RecX is a bacterial regulatory protein that modulates the recombinase RecA. The target was RecX from Oceanospirillaceae, possibly a single domain of it, and the site was a mostly helical surface rich in arginine and lysine, with hydrophobic side chains among them.

Target sequence: MYESEQEAKNAAIGLLARREHSRKELMTKLQPRCQGFALEPVLDLLEDAGYLSDLRFSQSFIRMRVSQGHGEIRIRFDLRQKGISSEMINTSLEEAEIDWFEQALELYCRKYRTAITPQDFKERSKRMRFMAQRGFSMEQINYSIEQSANNDH

Starting minibinder, 63 residues: MEEEFDLEELAKRLFGEDDDDDYDDEDDRESNEEFAVYIMEQFLAYLEENFGLTPEEVFELLQ

Here is the predicted structure of the unmutated complex.
């Protein structure tokens, strides 16, 4: 329980020292513990001082999720859930200069060692389900399946 | 016809058997379920347009 702005500020700084957070993430984690004061001015102060940044959070989040094999659809969805504006999502993803087709192919080839035939609809659909859950578009998934098959001659 | 389908329940069944490699904490697990609901319509539309599969056929195919 935080009985003052200073206690909430110290807690927020502690969280931010471990990793970047979005403003919404901090609000969600800290608001339930605040007693008798508004949390928003505390977060405003931290933003003004440069400790809290949705932009740095977005950049860090994108790098982490790409390294984990997540696709663009999933990353955009997750950033929206973290309270990042559509404009900032677009800007951050453009700056990262990610080739989503290459990322999809890399994940696909790492997960699946054998090519599939066009007649094996069950296996193809299972692979597409996995790739869709990772957040890749159907175009990227089809590209990955086709490129993997071409490389297995 | 829509009364016979609970799209949210179907999405959870189709995508609820995810691989174990991606769960790092509770936030990731809840996000996976929400994301599955989010993408389910695109996934089913694609399979219907390209393979002629109904949602019921997709569920049976991927069990």
């Amino acid at each position: 329980m935080y009985e003052s702005e200073q206690e909430a500020k110290n807690a927020a700084i502690g969280l931010l020292a471990r990793r970047e957070h979005s403003r919404k993430e901090l609000m969600t984690k800290l608001q339930p513990r605040c007693q008798g004061f508004a949390l928003e001015p505390v977060l405003d102060l931290l933003e003004d001082a440069g400790y809290l940044s949705d932009l740095r959070f977005s950049q860090s989040f994108i790098r982490m999720r790409v390294s984990q094999g997540h696709g663009e659809i999933r990353i955009r969805f997750d950033l929206r859930q973290k309270g990042i504006s559509s404009e900032m999502i677009n800007t951050s993803l453009e700056e990262a200069e990610i080739d989503w087709f290459e990322q999809a192919l890399e994940l696909y080839c790492r997960k699946y060692r054998t090519a599939i035939t066009p007649q094996d609809f069950k296996e193809r659909s299972k692979r597409m389900r996995f790739m869709a859950q990772r957040g890749f578009s159907m175009e990227q998934i089809n590209y990955s399946i086709e490129q993997s098959a071409n490389n297995d001659h | 016809m829509e009364e016979e389908f609970d799209l949210e329940e179907l999405a959870k069944r189709l995508f609820g058997e995810d691989d174990d490699d991606d769960y790092d904490d509770e936030d990731d697990r809840e996000s996976n379920e929400e994301f599955a609901v989010y993408i389910m319509e695109q996934f089913l539309a694609y399979l219907e347009e390209n393979f002629g599969l109904t949602p019921e056929e997709v569920f049976e195919l991927l069990q």

The binder's second helix laid F35 against RecX I73, R74 and F77, and F43 and Y46 against RecX M128 and M138. Its first and third helices both reached RecX R129. Below, residues belong to the binder unless assigned to RecX or the target. Every structure, gain, loss and neutral result here was computed rather than measured. Each mutant was compared with the parent sequence, the best design up to that point.

N32→A, in the second helix, gave a predicted gain and was carried forward. Asparagine had hydrogen-bonded to RecX R74, whereas alanine made no stable contact. Elsewhere, D18 settled against RecX F130, while L61 and L62 lost some packing. The hydrogen bond may not have repaid the cost of removing water from a polar side chain.

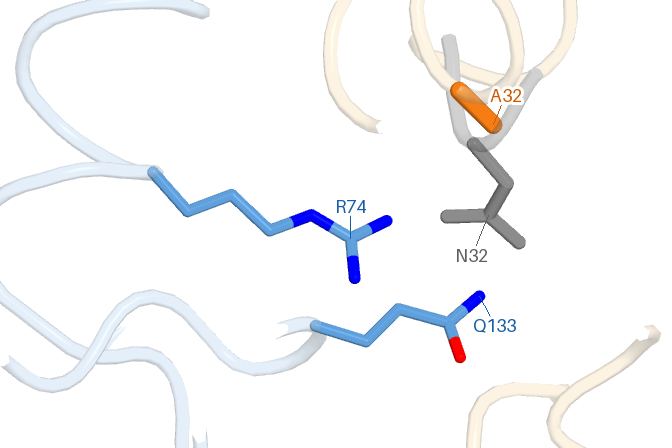
N32→A beside RecX R74 and Q133, with the old side chain in gray, the new one in orange and target residues in blue. Dashes in these pictures mark polar contacts in a single prediction; the text goes by what most predictions agree on, which may be fewer bonds.

D28→E, in the same helix, made a poorer predicted binder and was dropped. The longer acid kept the packing and salt bridge with RecX R65, so the local contacts did not explain the result. Farther away, D27 gained a salt bridge to RecX K82 and D18 lost its bridge to RecX R134.

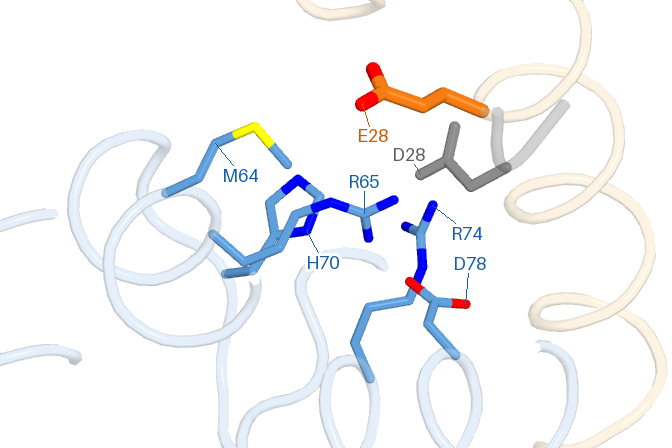
D28→E among RecX M64, R65, H70, R74 and D78.

L14→Y with D27→N was strongly disfavored by the calculation, and neither was kept. In the first helix, tyrosine preserved leucine's packing and backbone hydrogen bond with RecX R129. In the second, neutralizing D27 relieved a close approach to the like-charged RecX E25 but removed a salt bridge to RecX R19. That bridge may have mattered, though neither substitution was tested alone.

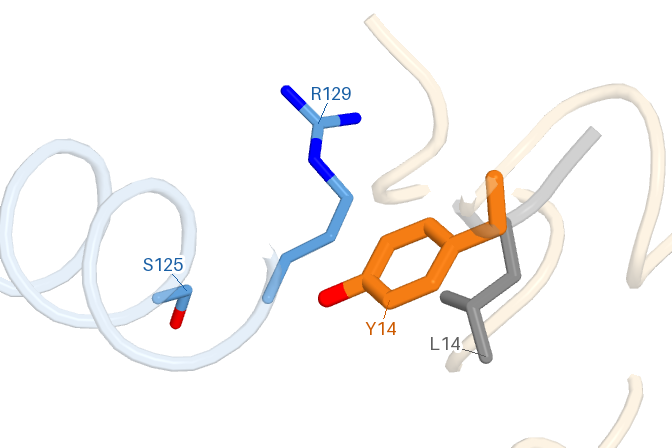
L14→Y near RecX S125 and R129.

D18→I, in the acidic loop after the first helix, brought a predicted loss, so aspartate stayed. It had rested on RecX F130 and paired with RecX R134, while isoleucine lay against RecX Q133. Nonpolar contact was probably a poor exchange for the salt bridge.

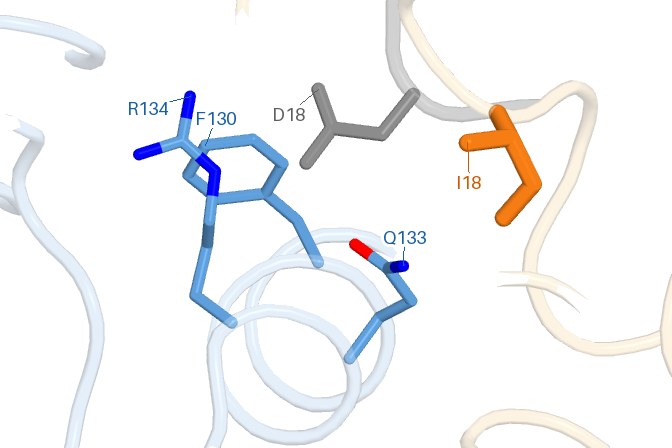
D18→I with RecX F130, Q133 and R134.

The E17→P mutant was a better predicted binder and became the parent sequence. Glutamate had made no lasting contact from this loop position, and proline only grazed RecX Q133. However, the G16 backbone now hydrogen-bonded to RecX Q133, and Y23 to RecX R74, although L14, D18 and F43 lost some packing. Proline restricts the backbone and may have held the loop in a shape suited to those bonds.

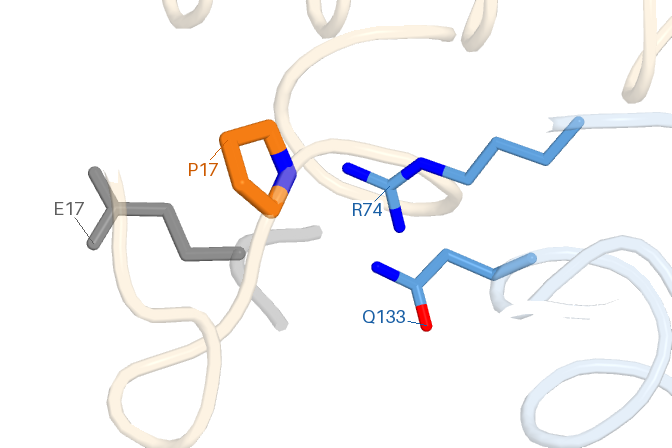
E17→P near RecX R74 and Q133, with the old binder superimposed on the new pose.

A32→S produced a large predicted loss and was discarded. Alanine had merely brushed RecX R74, and serine restored a hydrogen bond to it. Both asparagine and serine made this bond and fared worse than alanine, suggesting that the position suited a small nonpolar residue with a strong tendency to form helix.

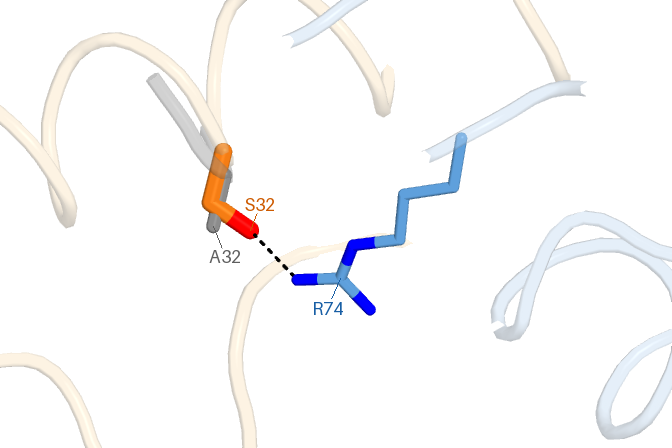
A32→S next to RecX R74.

F35→E together with F43→D made a far poorer predicted binder and was rejected. In the parent sequence, F35 had nestled among RecX I73, R74, F77 and Q133, and F43 against RecX M128 and R129. The mutant could not be placed reliably on the target, so its contacts were unknown. Acids presumably could not replace the rings' nonpolar packing, despite the nearby arginines, but their separate effects were unresolved.

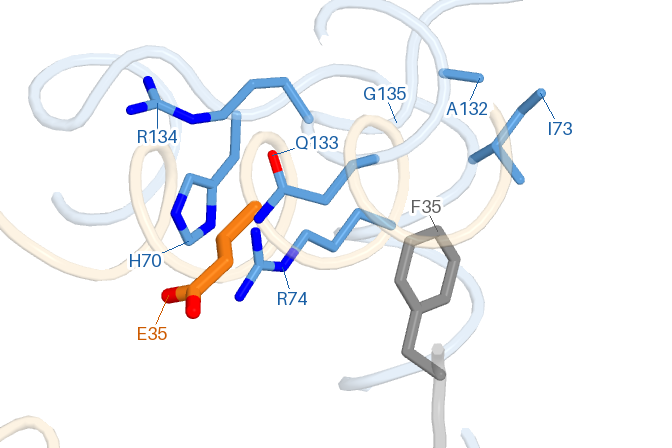
F35→E overlaid on the earlier design's pose, with target residues including I73, R74 and Q133.

D20→Q left predicted binding essentially unchanged and was not adopted. This loop aspartate had only skimmed RecX K111 and R134, and glutamine skimmed the latter, so there seemed to be little to lose.

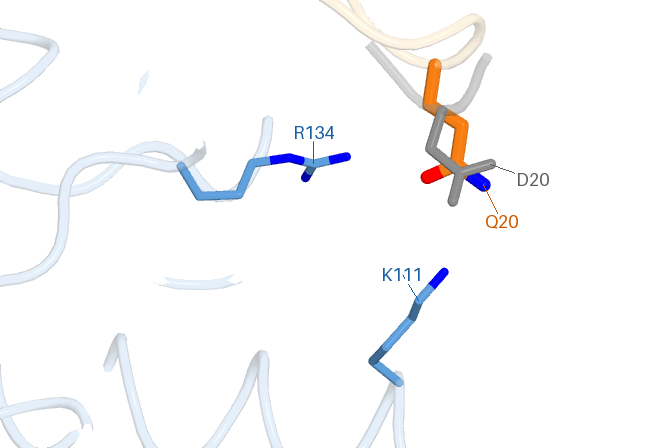
D20→Q near RecX K111 and R134.

The calculation disfavored F35→L, and phenylalanine was retained. Leucine still met RecX R74 and F77 but no longer reached RecX I73 or Q133. Y38 picked up contact with RecX I73, while the bridge from D25 to RecX K29 disappeared. Hydrophobicity alone appeared insufficient here, with the broader ring filling the site better.

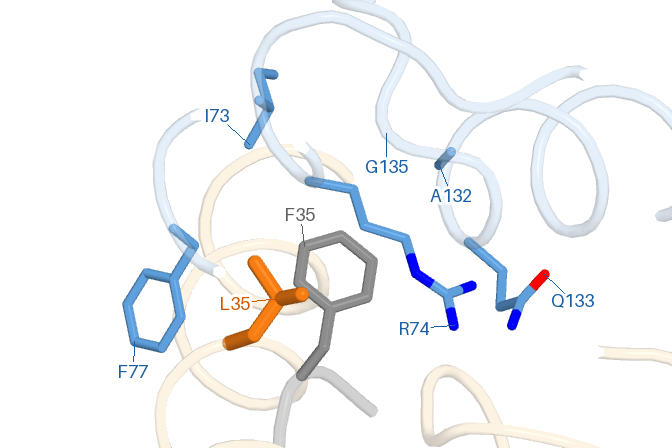
F35→L among target residues including I73, R74, F77 and Q133.

Combining F15→G with D24→S led to a large predicted loss, and both were set aside. From the first helix, F15 had lain against RecX R129 and Q133. Glycine hardly reached that arginine, and the neighboring G16 lost its backbone bond to RecX Q133. Loop position 24 had no stable contact before or after, which made the missing ring the likelier cause, though an unproven one.

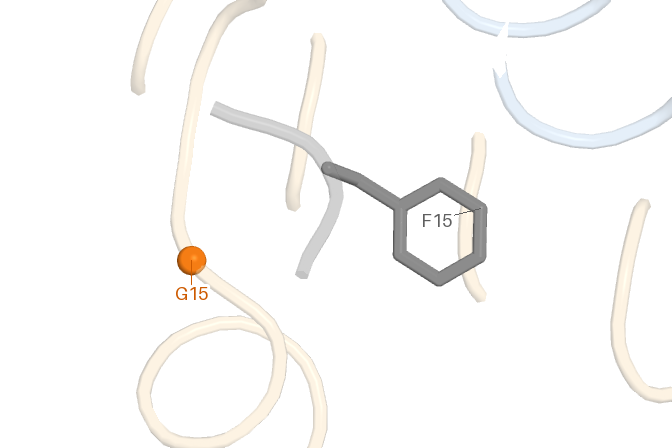
F15→G, with the old binder superimposed on the new pose and no target residue near enough to draw.

D24→Q was neutral in the calculation, and the parent sequence stood. Neither side chain engaged the target steadily, and the charge at this position appeared dispensable.

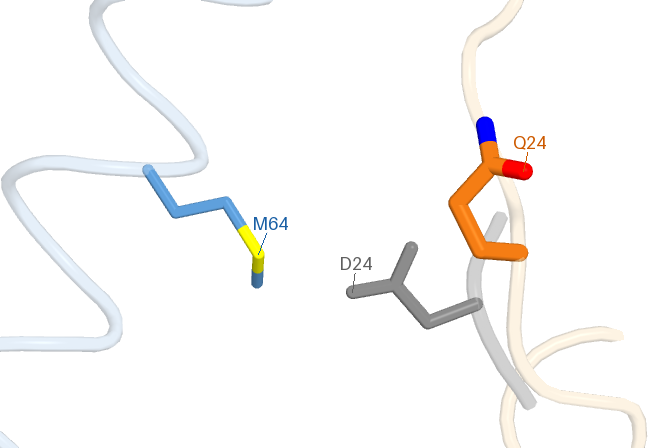
D24→Q with RecX M64.

Y46→E, in the second helix, was heavily disfavored by the calculation and was not kept. Tyrosine had spanned RecX M128 and M138 and hydrogen-bonded to RecX N142. Glutamate retained only the contact with RecX M138. A charged group probably suited this methionine patch much less than a ring bearing a hydroxyl.

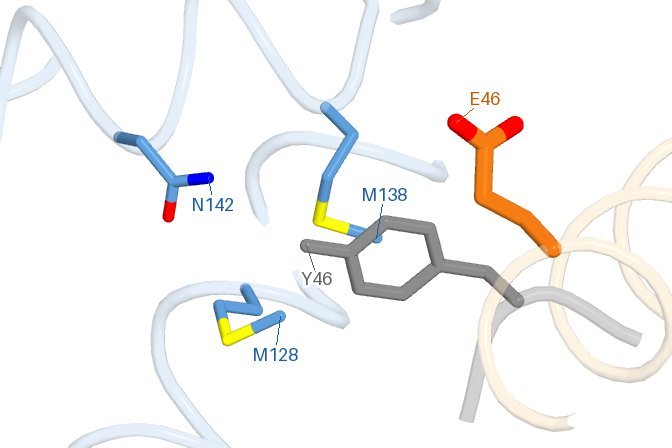
Y46→E facing RecX M128, M138 and N142.

F15→Y yielded a much poorer predicted binder and went no further. The ring stayed on RecX R129 but left RecX Q133, and G16 again lost its backbone bond. Even an added hydroxyl seemed enough to disturb the junction between helix and loop.

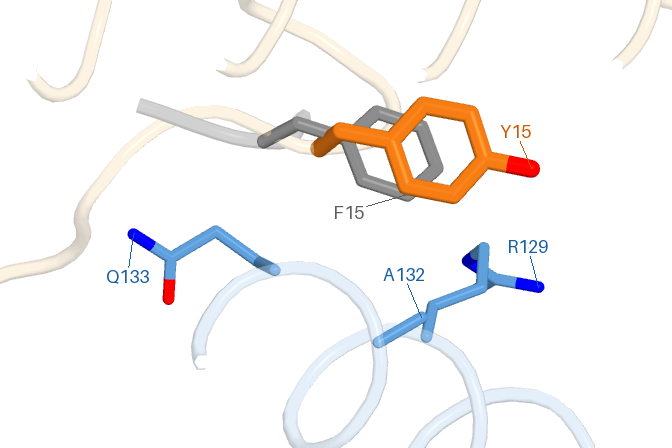
F15→Y beside RecX R129, A132 and Q133.

F15→R paired with L62→M caused a large predicted loss, leaving the parent sequence in place. In the third helix, methionine reproduced leucine's contacts with RecX S125, K126 and R129. Arginine at position 15 found no steady partner, perhaps repelled by RecX R129, and the G16 bond vanished. The earlier results pointed to position 15, although a cost from methionine could not be excluded.

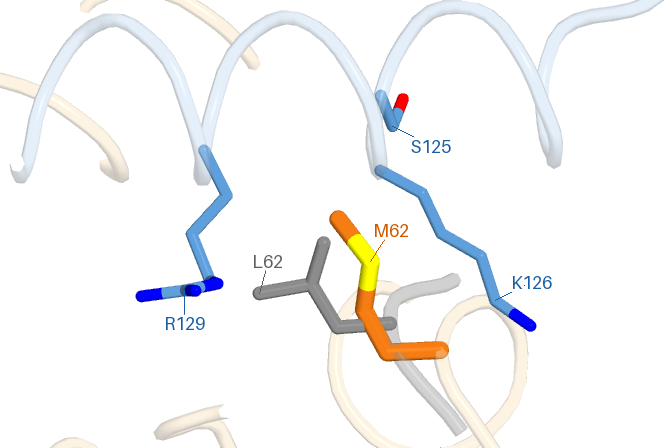
L62→M against RecX S125, K126 and R129.

The calculation strongly disfavored D28→P, which was discarded. Despite lying near RecX E25, aspartate had formed salt bridges to RecX R65 and K82. Proline held no stable contact, and D21 also lost its bridge to RecX R74. Besides removing the charge, proline may have distorted the second helix.

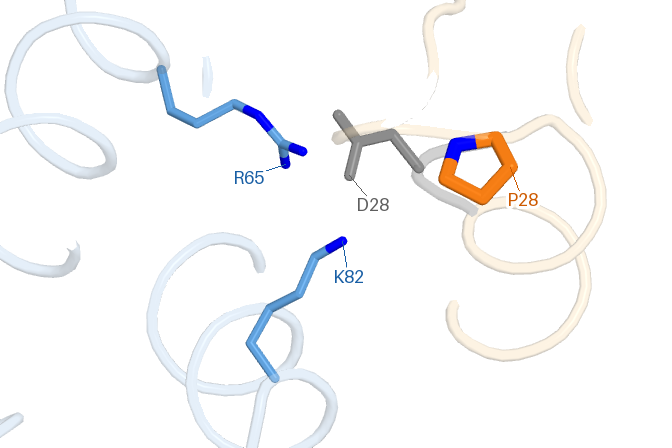
D28→P near RecX R65 and K82.

L10→Q, in the first helix, made no appreciable predicted difference and was not carried forward. Neither residue had a persistent target contact. The hydrogen bond from E34 to RecX Q81 disappeared without evident cost.

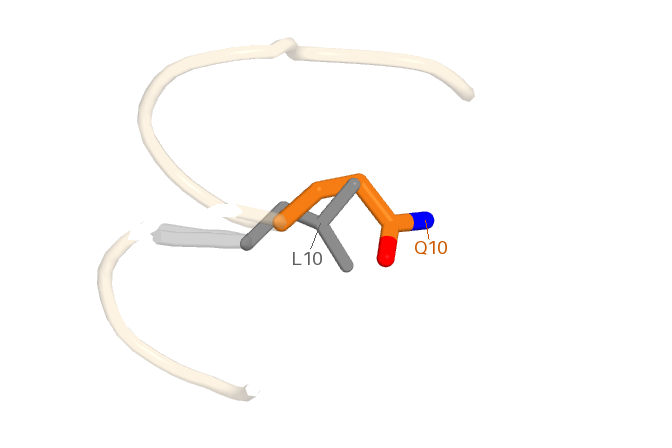
L10→Q, with no target residue close enough to show.

L61→F, in the third helix, was a poorer predicted binder, so leucine remained. Both side chains touched RecX F121, K122 and S125. The bulkier ring may have displaced its neighbors, since L53 came away from RecX F121 and Q63 lost its backbone bond to RecX K126.

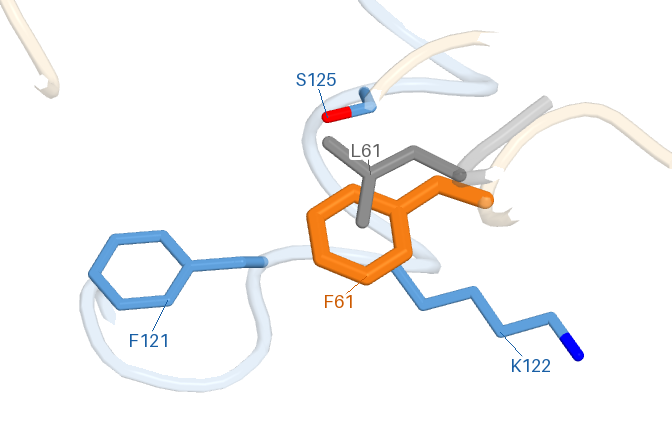
L61→F with RecX F121, K122 and S125.

D21→E with S31→D was favored by the calculation, and both entered the parent sequence. In the loop, glutamate kept aspartate's hydrogen bonds to RecX H70 and Q133 and its salt bridges to RecX R74 and R134, adding packing against the latter. In the second helix, position 31 traded a hydrogen bond to RecX D78 for contact with RecX Q81 and a salt bridge to RecX K82. Either change could have helped on this basic surface, and their contributions were not separated.

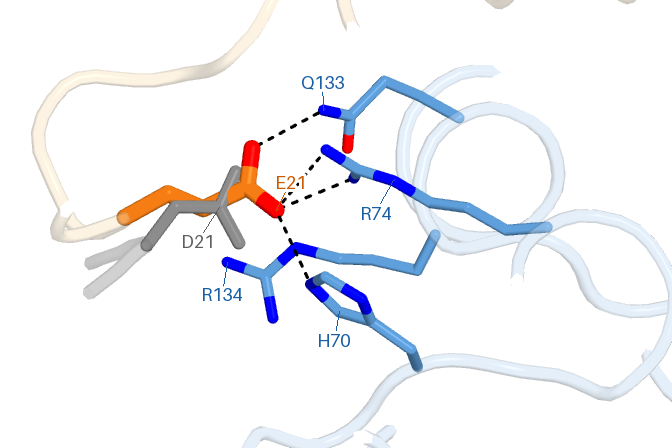
D21→E among RecX H70, R74, Q133 and R134.

The best design overall carried E17→P, D21→E, S31→D and N32→A, and was a far better predicted binder than the starting design.

Final sequence: MEEEFDLEELAKRLFGPDDDEDYDDEDDREDAEEFAVYIMEQFLAYLEENFGLTPEEVFELLQ

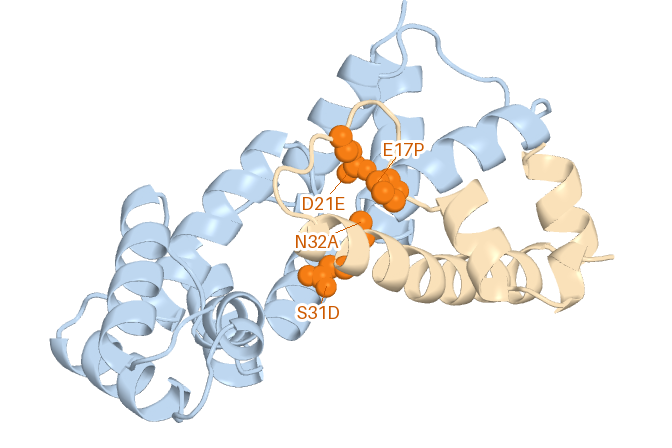
The whole final complex, with RecX in pale blue, the binder in pale orange and side chains that differ from the start as orange spheres.

Against this target, the predictions favored aromatic anchors flanked by well-placed acids. The best-supported anchors were phenylalanine at 35 against RecX I73, R74 and F77, phenylalanine at 15 against RecX R129, and tyrosine at 46 against RecX M128, M138 and N142. F43 and L62 also packed into the interface but were never varied alone, and leucine was preferred to phenylalanine at 61. Aspartate was favored at 18 and 28, as was the combination of E21 and D31, with these acids collectively pairing with RecX R65, R74, K82 and R134. Proline at 17 and alanine at 32 were preferred despite little direct contact, while positions 10, 20 and 24 tolerated glutamine. The predictions argued against shrinking or charging the aromatic anchors, adding a hydroxyl at 15, putting a polar side chain at 32, and placing proline or a longer acid at 28.